User: Here are the two sequences to work from, starting with the target, the HTH-type transcriptional regulator YodB from Archaea.
Target: MMLEKRSSPEGYCPMTEAAKLLGSVWSIVIISYLLDGPKGFNELLKSIPRLNAKTLSRTLKNLQKHGLVRREVVNIQPFAVSYSLTPMAMELAPLLEGLRKWSIKWVKPSQEATAPKQDR
Starting binder: SNAFMIRILQQILTILNILFFFYLDRANEVEEAGGDGEHKDEAKKLSEIIAELQTMKDQTEALLKKAQQ

A model of the two together, with the target as the first chain:
Amino acid sequence: MMLEKRSSPEGYCPMTEAAKLLGSVWSIVIISYLLDGPKGFNELLKSIPRLNAKTLSRTLKNLQKHGLVRREVVNIQPFAVSYSLTPMAMELAPLLEGLRKWSIKWVKPSQEATAPKQDR
Amino acid sequence: SNAFMIRILQQILTILNILFFFYLDRANEVEEAGGDGEHKDEAKKLSEIIAELQTMKDQTEALLKKAQQ
């Protein structure tokens, strides 16, 4: 993606830019939730608003495939898995912490945007 | 591996650019409204928001350059 020049570039299609943003959000969000340590699948699912299990599973598989997330079976009885960031993904940590702090400061100073998930 | 990281960084930069220009447009609106007082406080906040976004854009671009080498 080329950097945007000053004024509204004619190369932008709003629908294309929205689709790119939405397609990338879950990878960025999941990495951000793993910055402070390993988490299980259900722990991530419960912690991340509006994320469903299908999307979480697919995104974790992609992150694992590309070397950003490590999956470990940490117990068999009961079955338990842990997901953690690789050293490659940890290179994003300062940037993502900065973005998190920025959003807390300016977008949601002290409020939780966690709407309750459906009771299902 | 490096290709996927580059894609993530490009997506982060895209998000930062969208936010940057959203707040820049807001800052321009406040400047066009003119006057002192209440607009001065909002303009100061918007300037700070934009500056912090610029810092993160610079950080992202630096990581992109590193990943593309």
Where does the binder sit?

Reply: Its two helices lie against a largely greasy surface. Helix 1 of the binder runs past target L63, H66, L68, M88 and L92, with S24 and S27 nearby, then on to W102. Helix 2 covers L95, L99, W102 and W106, and its E52 forms a salt bridge with target K105. All structures and binding outcomes discussed here come from a structure prediction model, not from experiments.

User: What happens with F4->M and L19->F, both on helix 1?

Reply: The pair is predicted to be advantageous, and it becomes the working design. F4 touches target L63, H66 and L68; M4 keeps the last two. L19 rests on target W102, and F19 keeps that contact while adding P14. A larger aromatic side chain plausibly suits the tryptophan, but the swaps are not tested apart.

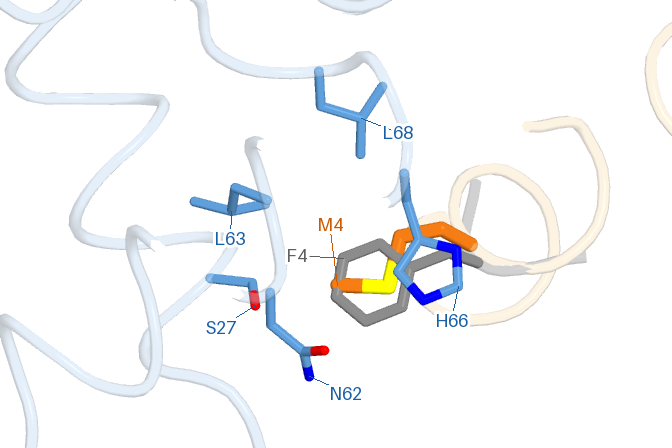
Binder F4->M, with the old side chain in gray, the new one in orange and target residues S27, N62, L63, H66 and L68 in blue. Each close-up shows one of several predicted models, with close polar atoms joined by dashes; the discussion ignores those that don't recur across predictions.

User: Next come F19->S on helix 1 and E52->W on helix 2. How does that variant do?

Reply: It is predicted to bind far worse, so the working design stays. Beforehand, F19 lies against target P14 and W102, while E52 touches W102, pairs with K105 and hydrogen-bonds to W106. Afterwards the model finds no placement it trusts. Serine is small and polar, and tryptophan cannot replace glutamate's charge; either loss could contribute.

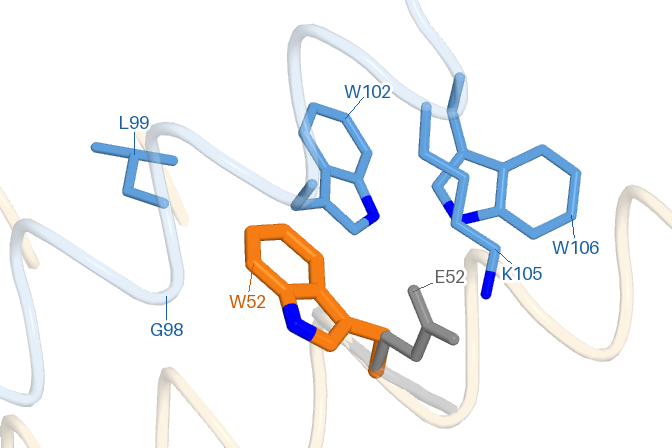
Binder E52->W, shown with target residues G98, L99, W102, K105 and W106.

User: And A43->Q, near the start of helix 2?

Reply: This swap is predicted to be tolerated, with next to no change, and it is not carried forward. Neither A43 nor Q43 holds a lasting contact with the target, which fits the flat result. A hydrogen bond from binder Q11 to the backbone of target S24 drops out of the model, without a visible penalty.

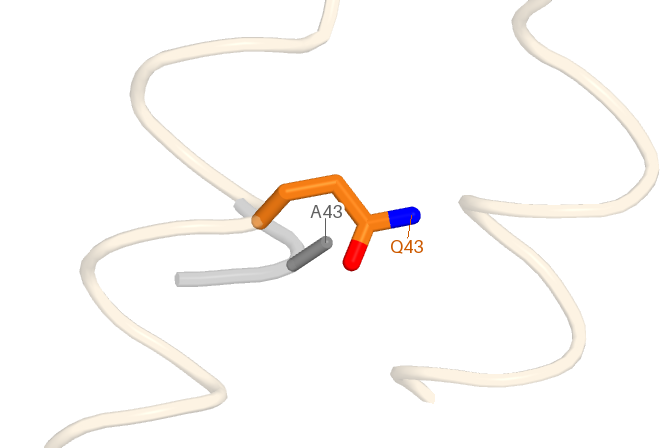
Binder A43->Q, with no target residue close enough to be drawn.

User: What about M4->R at the front of helix 1, together with K66->R near the end of helix 2?

Reply: Together they are predicted to be severely damaging, and the working design is kept. M4 sits on target H66 and L68, and K66 forms a salt bridge with target E91; the variant has no reliable pose in which to look for either contact. K66->R preserves the positive charge, whereas M4->R brings a charge to a greasy contact, so the latter is the likelier problem, though the pair is never separated.

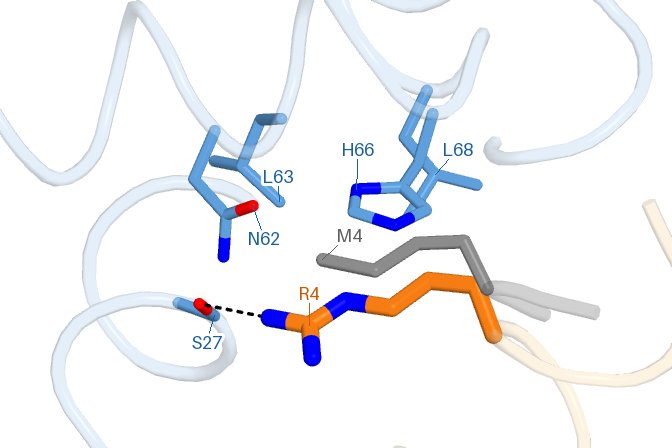
Binder M4->R, shown with target residues S27, N62, L63, H66 and L68.

User: Suppose M5->I and Q11->I on helix 1 are joined by M56->S on helix 2?

Reply: Predicted binding is much weaker, and the variant is dropped. M5 covers target M88 and L92, Q11 hydrogen-bonds to the backbone of S24, and M56 rests on L99 and W102. None of these can be traced in the variant, whose position the model cannot settle. Serine offers little greasy surface at 56 and isoleucine cannot make Q11's side-chain hydrogen bond, but the blame cannot be divided.

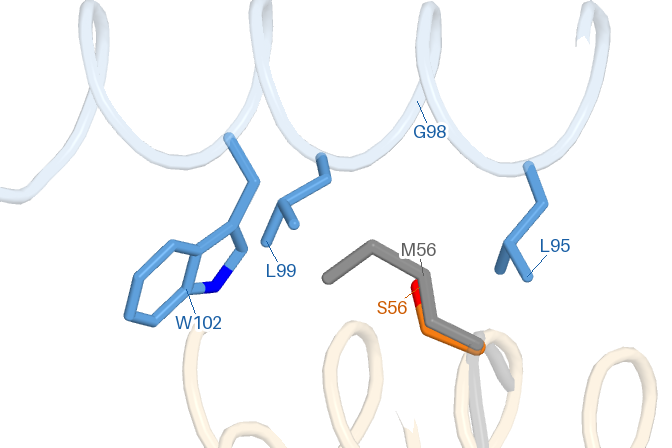
Binder M56->S, shown with target residues L95, G98, L99 and W102.

User: How about I8->V on helix 1 with L63->F on helix 2?

Reply: This variant is predicted to bind far worse, and the working design remains. I8 touches target S27, while V8 touches L92 instead. L63 has only a marginal hold on target E91 and L95, and F63 makes a fuller contact with L95. The contacts do not explain so large a drop.

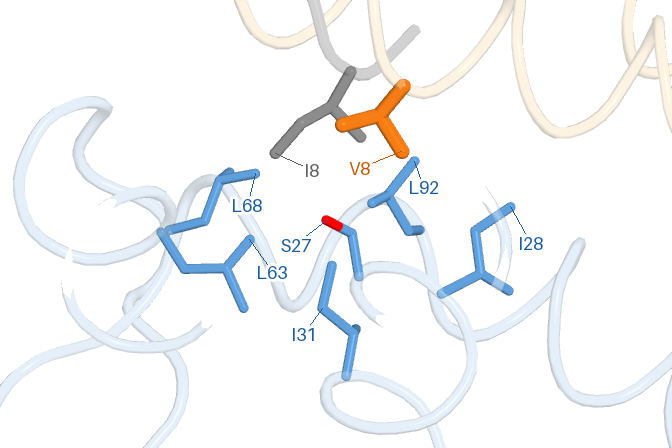
Binder I8->V, shown with target residues S27, I28, I31, L63, L68 and L92.

User: What does M56->L do by itself?

Reply: Little changes: the swap is predicted to be tolerated, and the working design stays as it is. M56 lies on target L99 and W102; L56 holds both and reaches G98 too. Meanwhile, binder E52 loses its contact with W102. Both side chains are greasy and similar in size, which fits the near-even result.

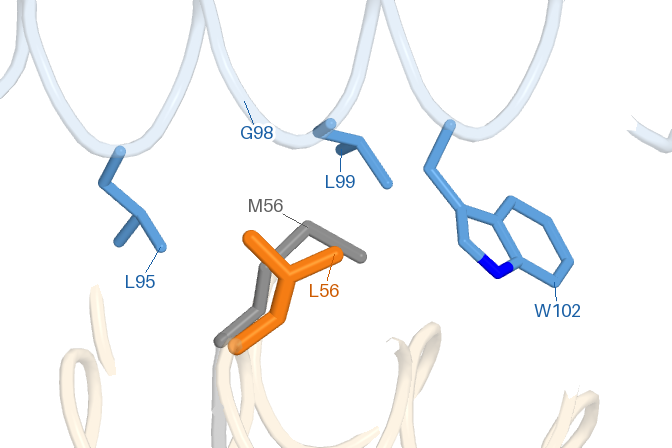
Binder M56->L, shown with target residues L95, G98, L99 and W102.

User: Now M5->F and Q11->S, plus E29->K near the end of helix 1?

Reply: The trio is predicted to bind better and becomes the working design. F5 keeps target M88 and L92 and adds L68. S11 hydrogen-bonds to S24, where Q11 bonds to that residue's backbone. Position 29 has no lasting target contact before or after. Phenylalanine's broad greasy surface may help, but the gain belongs to the set.

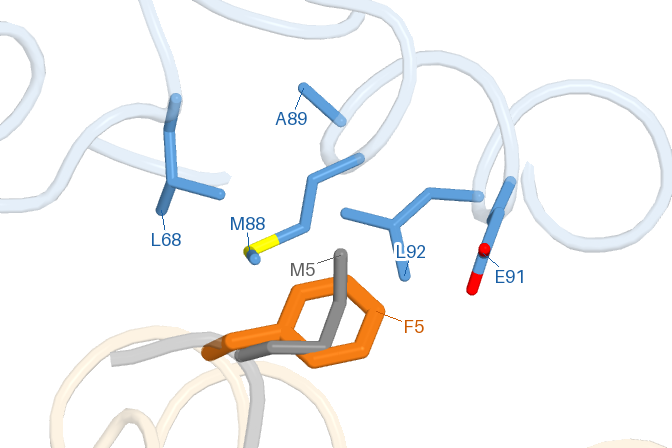
Binder M5->F, shown with target residues L68, M88, A89, E91 and L92.

User: And F5->T, R7->K and L9->A, all on helix 1?

Reply: These are predicted to be strongly damaging, so none is kept. T5 retains only target L92, giving up L68 and M88. A9 has just a faint touch on L92 and L95, where L9 makes a firm contact with L92. Position 7 stays marginal, near S24, and binder M4 loses N62 and L63. Shrinking two greasy side chains is a plausible cause, though the swaps come together.

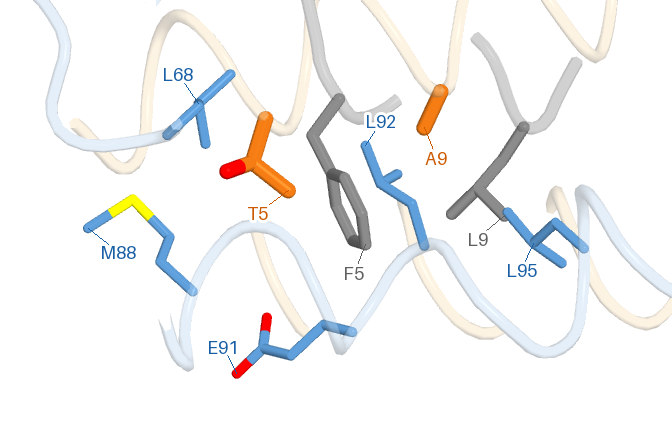
Binder F5->T and L9->A, shown with target residues L68, M88, E91, L92 and L95.

User: What does L13->R, in the middle of helix 1, bring?

Reply: It is predicted to bind more tightly, and R13 enters the working design. Yet neither L13 nor R13 makes a lasting contact with the target. The swap acts alone, so the predicted gain is its own, but the contacts leave the reason open.

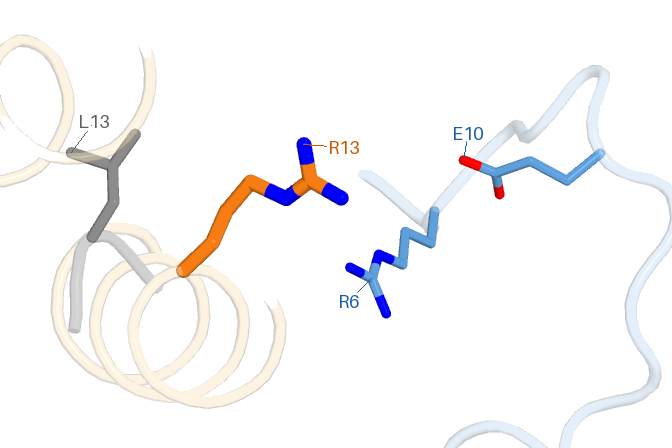
Binder L13->R, shown with target residues R6 and E10.

User: Then M4->S and Y23->F on helix 1, with E52->F on helix 2?

Reply: Predicted binding collapses, and the working design is unchanged. M4 covers target N62, L63, H66 and L68; Y23 sits on W102; E52 touches W102, pairs with K105 and hydrogen-bonds to W106. The variant has no dependable pose. S4 gives up greasy surface and F52 gives up a charge, either of which might matter.

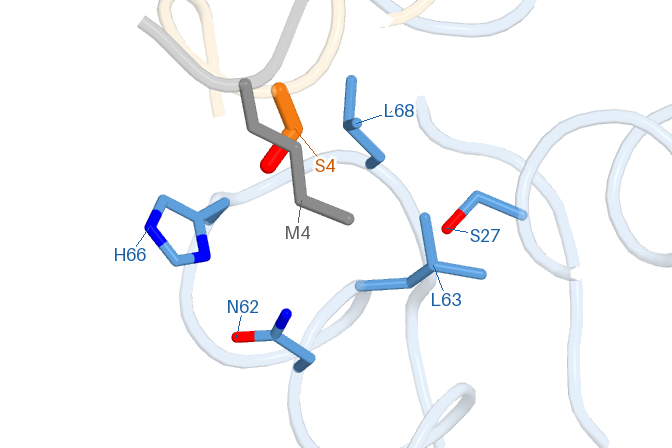
Binder M4->S, shown with target residues S27, N62, L63, H66 and L68.

User: What if M56->L returns, this time with F22->R on helix 1?

Reply: The pair is predicted to be advantageous and becomes the working design. L56 keeps all of M56's contacts, with target L95, G98, L99 and W102, and position 22 touches nothing on the target either way. Elsewhere, binder N2 gains a hydrogen bond to the backbone of H66 and a contact with M88. M56->L alone is neutral in an earlier background, which hints at F22->R, but nothing here isolates it.

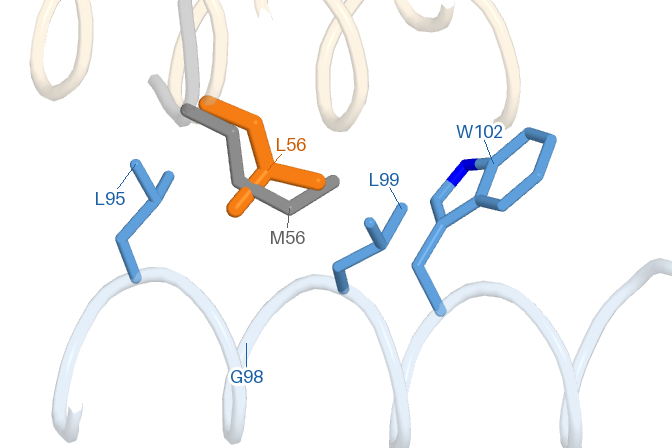
Binder M56->L, shown with target residues L95, G98, L99 and W102.

User: Could position 4 take an aromatic, M4->Y?

Reply: Yes, it is predicted to be tolerated, about level with the working design, which stays. Y4 keeps target N62, H66 and L68, loses L63 and gains a hydrogen bond to S27. One contact may simply offset the other.

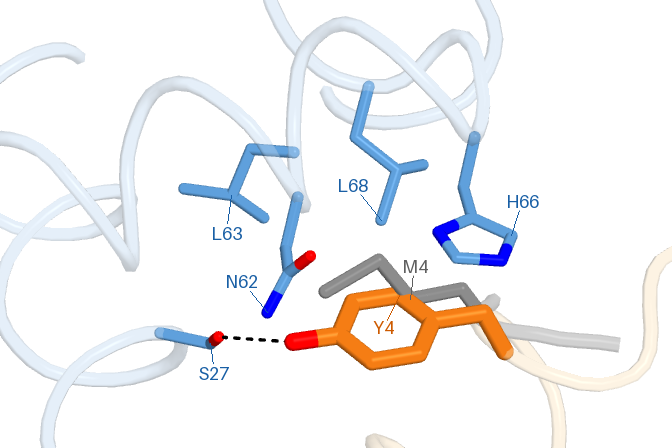
Binder M4->Y, shown with target residues S27, N62, L63, H66 and L68.

User: And T60->I on helix 2?

Reply: That variant is predicted to bind worse, and T60 stays. Both side chains rest on target L95, so the contacts do not show why the greasier one loses.

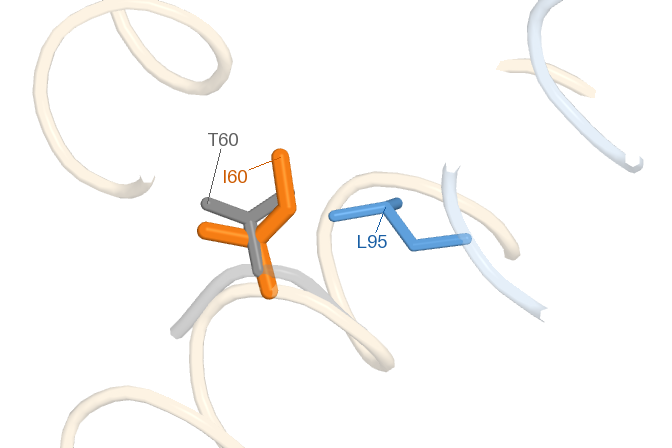
Binder T60->I, shown with target residue L95.

User: How do N2->D, in the loop before helix 1, and F5->L fare together?

Reply: They are predicted to bind more weakly, and neither is adopted. D2 loses the hydrogen bond to the backbone of target H66 and nearly all contact with M88. L5 keeps L92 but gives up L68 and M88. Leucine's smaller size may account for part of this, but the two effects are not separated.

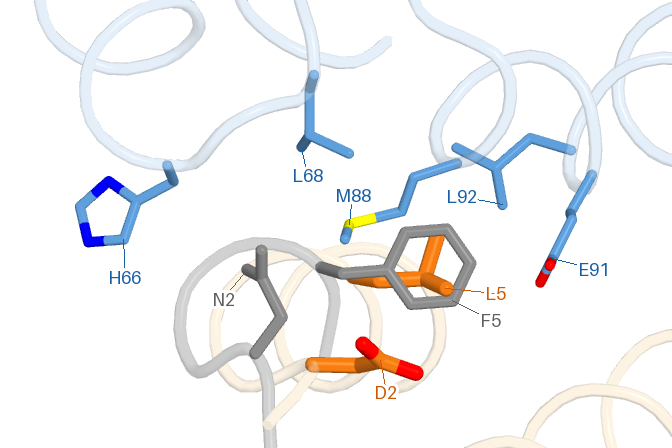
Binder N2->D and F5->L, shown with target residues H66, L68, M88, E91 and L92.

User: What about L9->Q and L16->F on helix 1, with L53->F on helix 2?

Reply: This set is predicted to be severely damaging, and the working design holds. L9 rests on target L92, L16 only grazes L99, and L53 sits on W102. No trustworthy pose remains to show their replacements. Q9 places a polar group where a greasy one was, a plausible but unisolated cause.

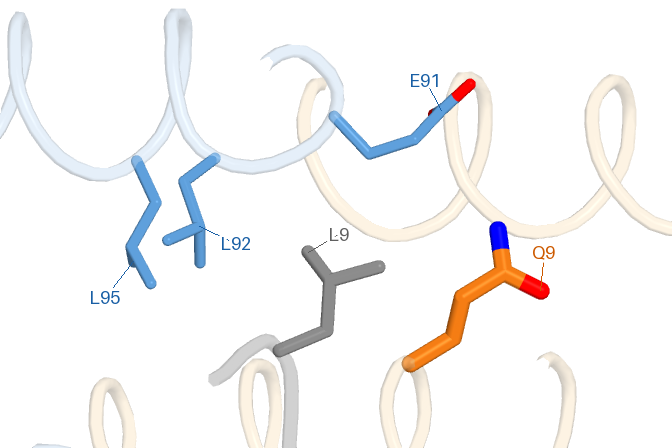
Binder L9->Q, shown with target residues E91, L92 and L95.

User: And E52->D with L56->F, both on helix 2?

Reply: The pair is predicted to bind worse and is not kept. D52 loses the salt bridge with target K105 and the hydrogen bond to W106, touching W102 instead. F56 holds the same residues as L56. Binder N2 also loses its contacts with H66 and M88, and F19 its contact with W102. Aspartate keeps the charge but is shorter, which may explain the lost pairing.

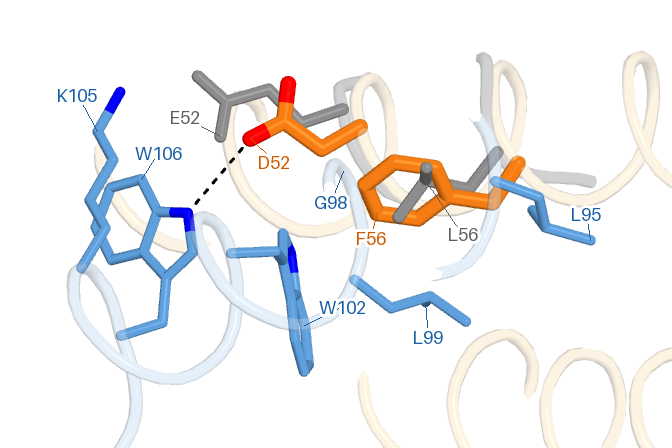
Binder E52->D and L56->F, shown with target residues L95, G98, L99, W102, K105 and W106.

User: Which design stands at the end, and how does it compare with the start?

Reply: The best is the working design that took in F22->R and M56->L. It also carries F4->M, M5->F, Q11->S, L13->R, L19->F and E29->K, and is predicted to bind far better than the starting binder.
Final binder: SNAMFIRILQSIRTILNIFFFRYLDRANKVEEAGGDGEHKDEAKKLSEIIAELQTLKDQTEALLKKAQQ

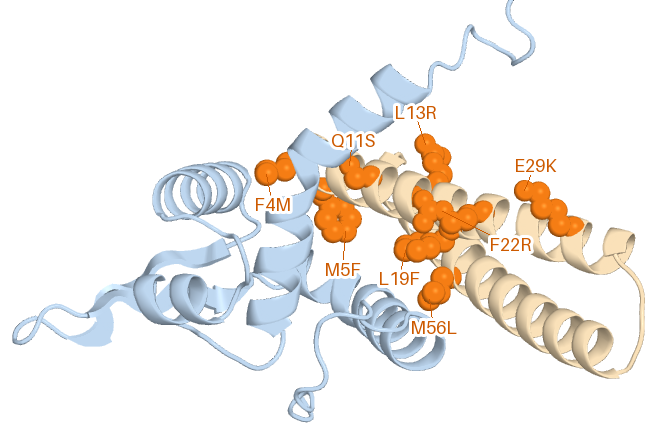
The whole final complex, with the target in pale blue, the binder in pale orange and the side chains that differ from the start as orange spheres.

User: So what does this target want from a binder?

Reply: The predictions favor two greasy helix faces with a few well-placed polar contacts. On helix 1, position 4 accepts methionine or tyrosine against target H66 and L68, while the sets bringing arginine or serine there fail. Position 5 does best with phenylalanine over L68, M88 and L92; the sets with isoleucine, threonine or leucine all lose. Leucine at 9 belongs on L92, since the sets with alanine or glutamine do badly, and F19 and Y23 sit on W102.

On helix 2, I49 and L53 cover W102, and position 56 takes methionine or leucine equally well when tested alone; serine and phenylalanine appear there only in losing sets. E52 is worth keeping for K105 and W106, as every set that replaces it, even with aspartate, is predicted to lose. T60 is preferred to isoleucine on its own evidence.

Near the polar spots, S11 can hydrogen-bond to S24, and N2 to the backbone of H66. Away from the contacts, position 43 is indifferent, while arginine at 13 helps for reasons the contacts do not show. What to avoid, then, is shrinking or charging the greasy contacts, or giving up the glutamate that faces K105. Where swaps came together, these remain leanings rather than rules.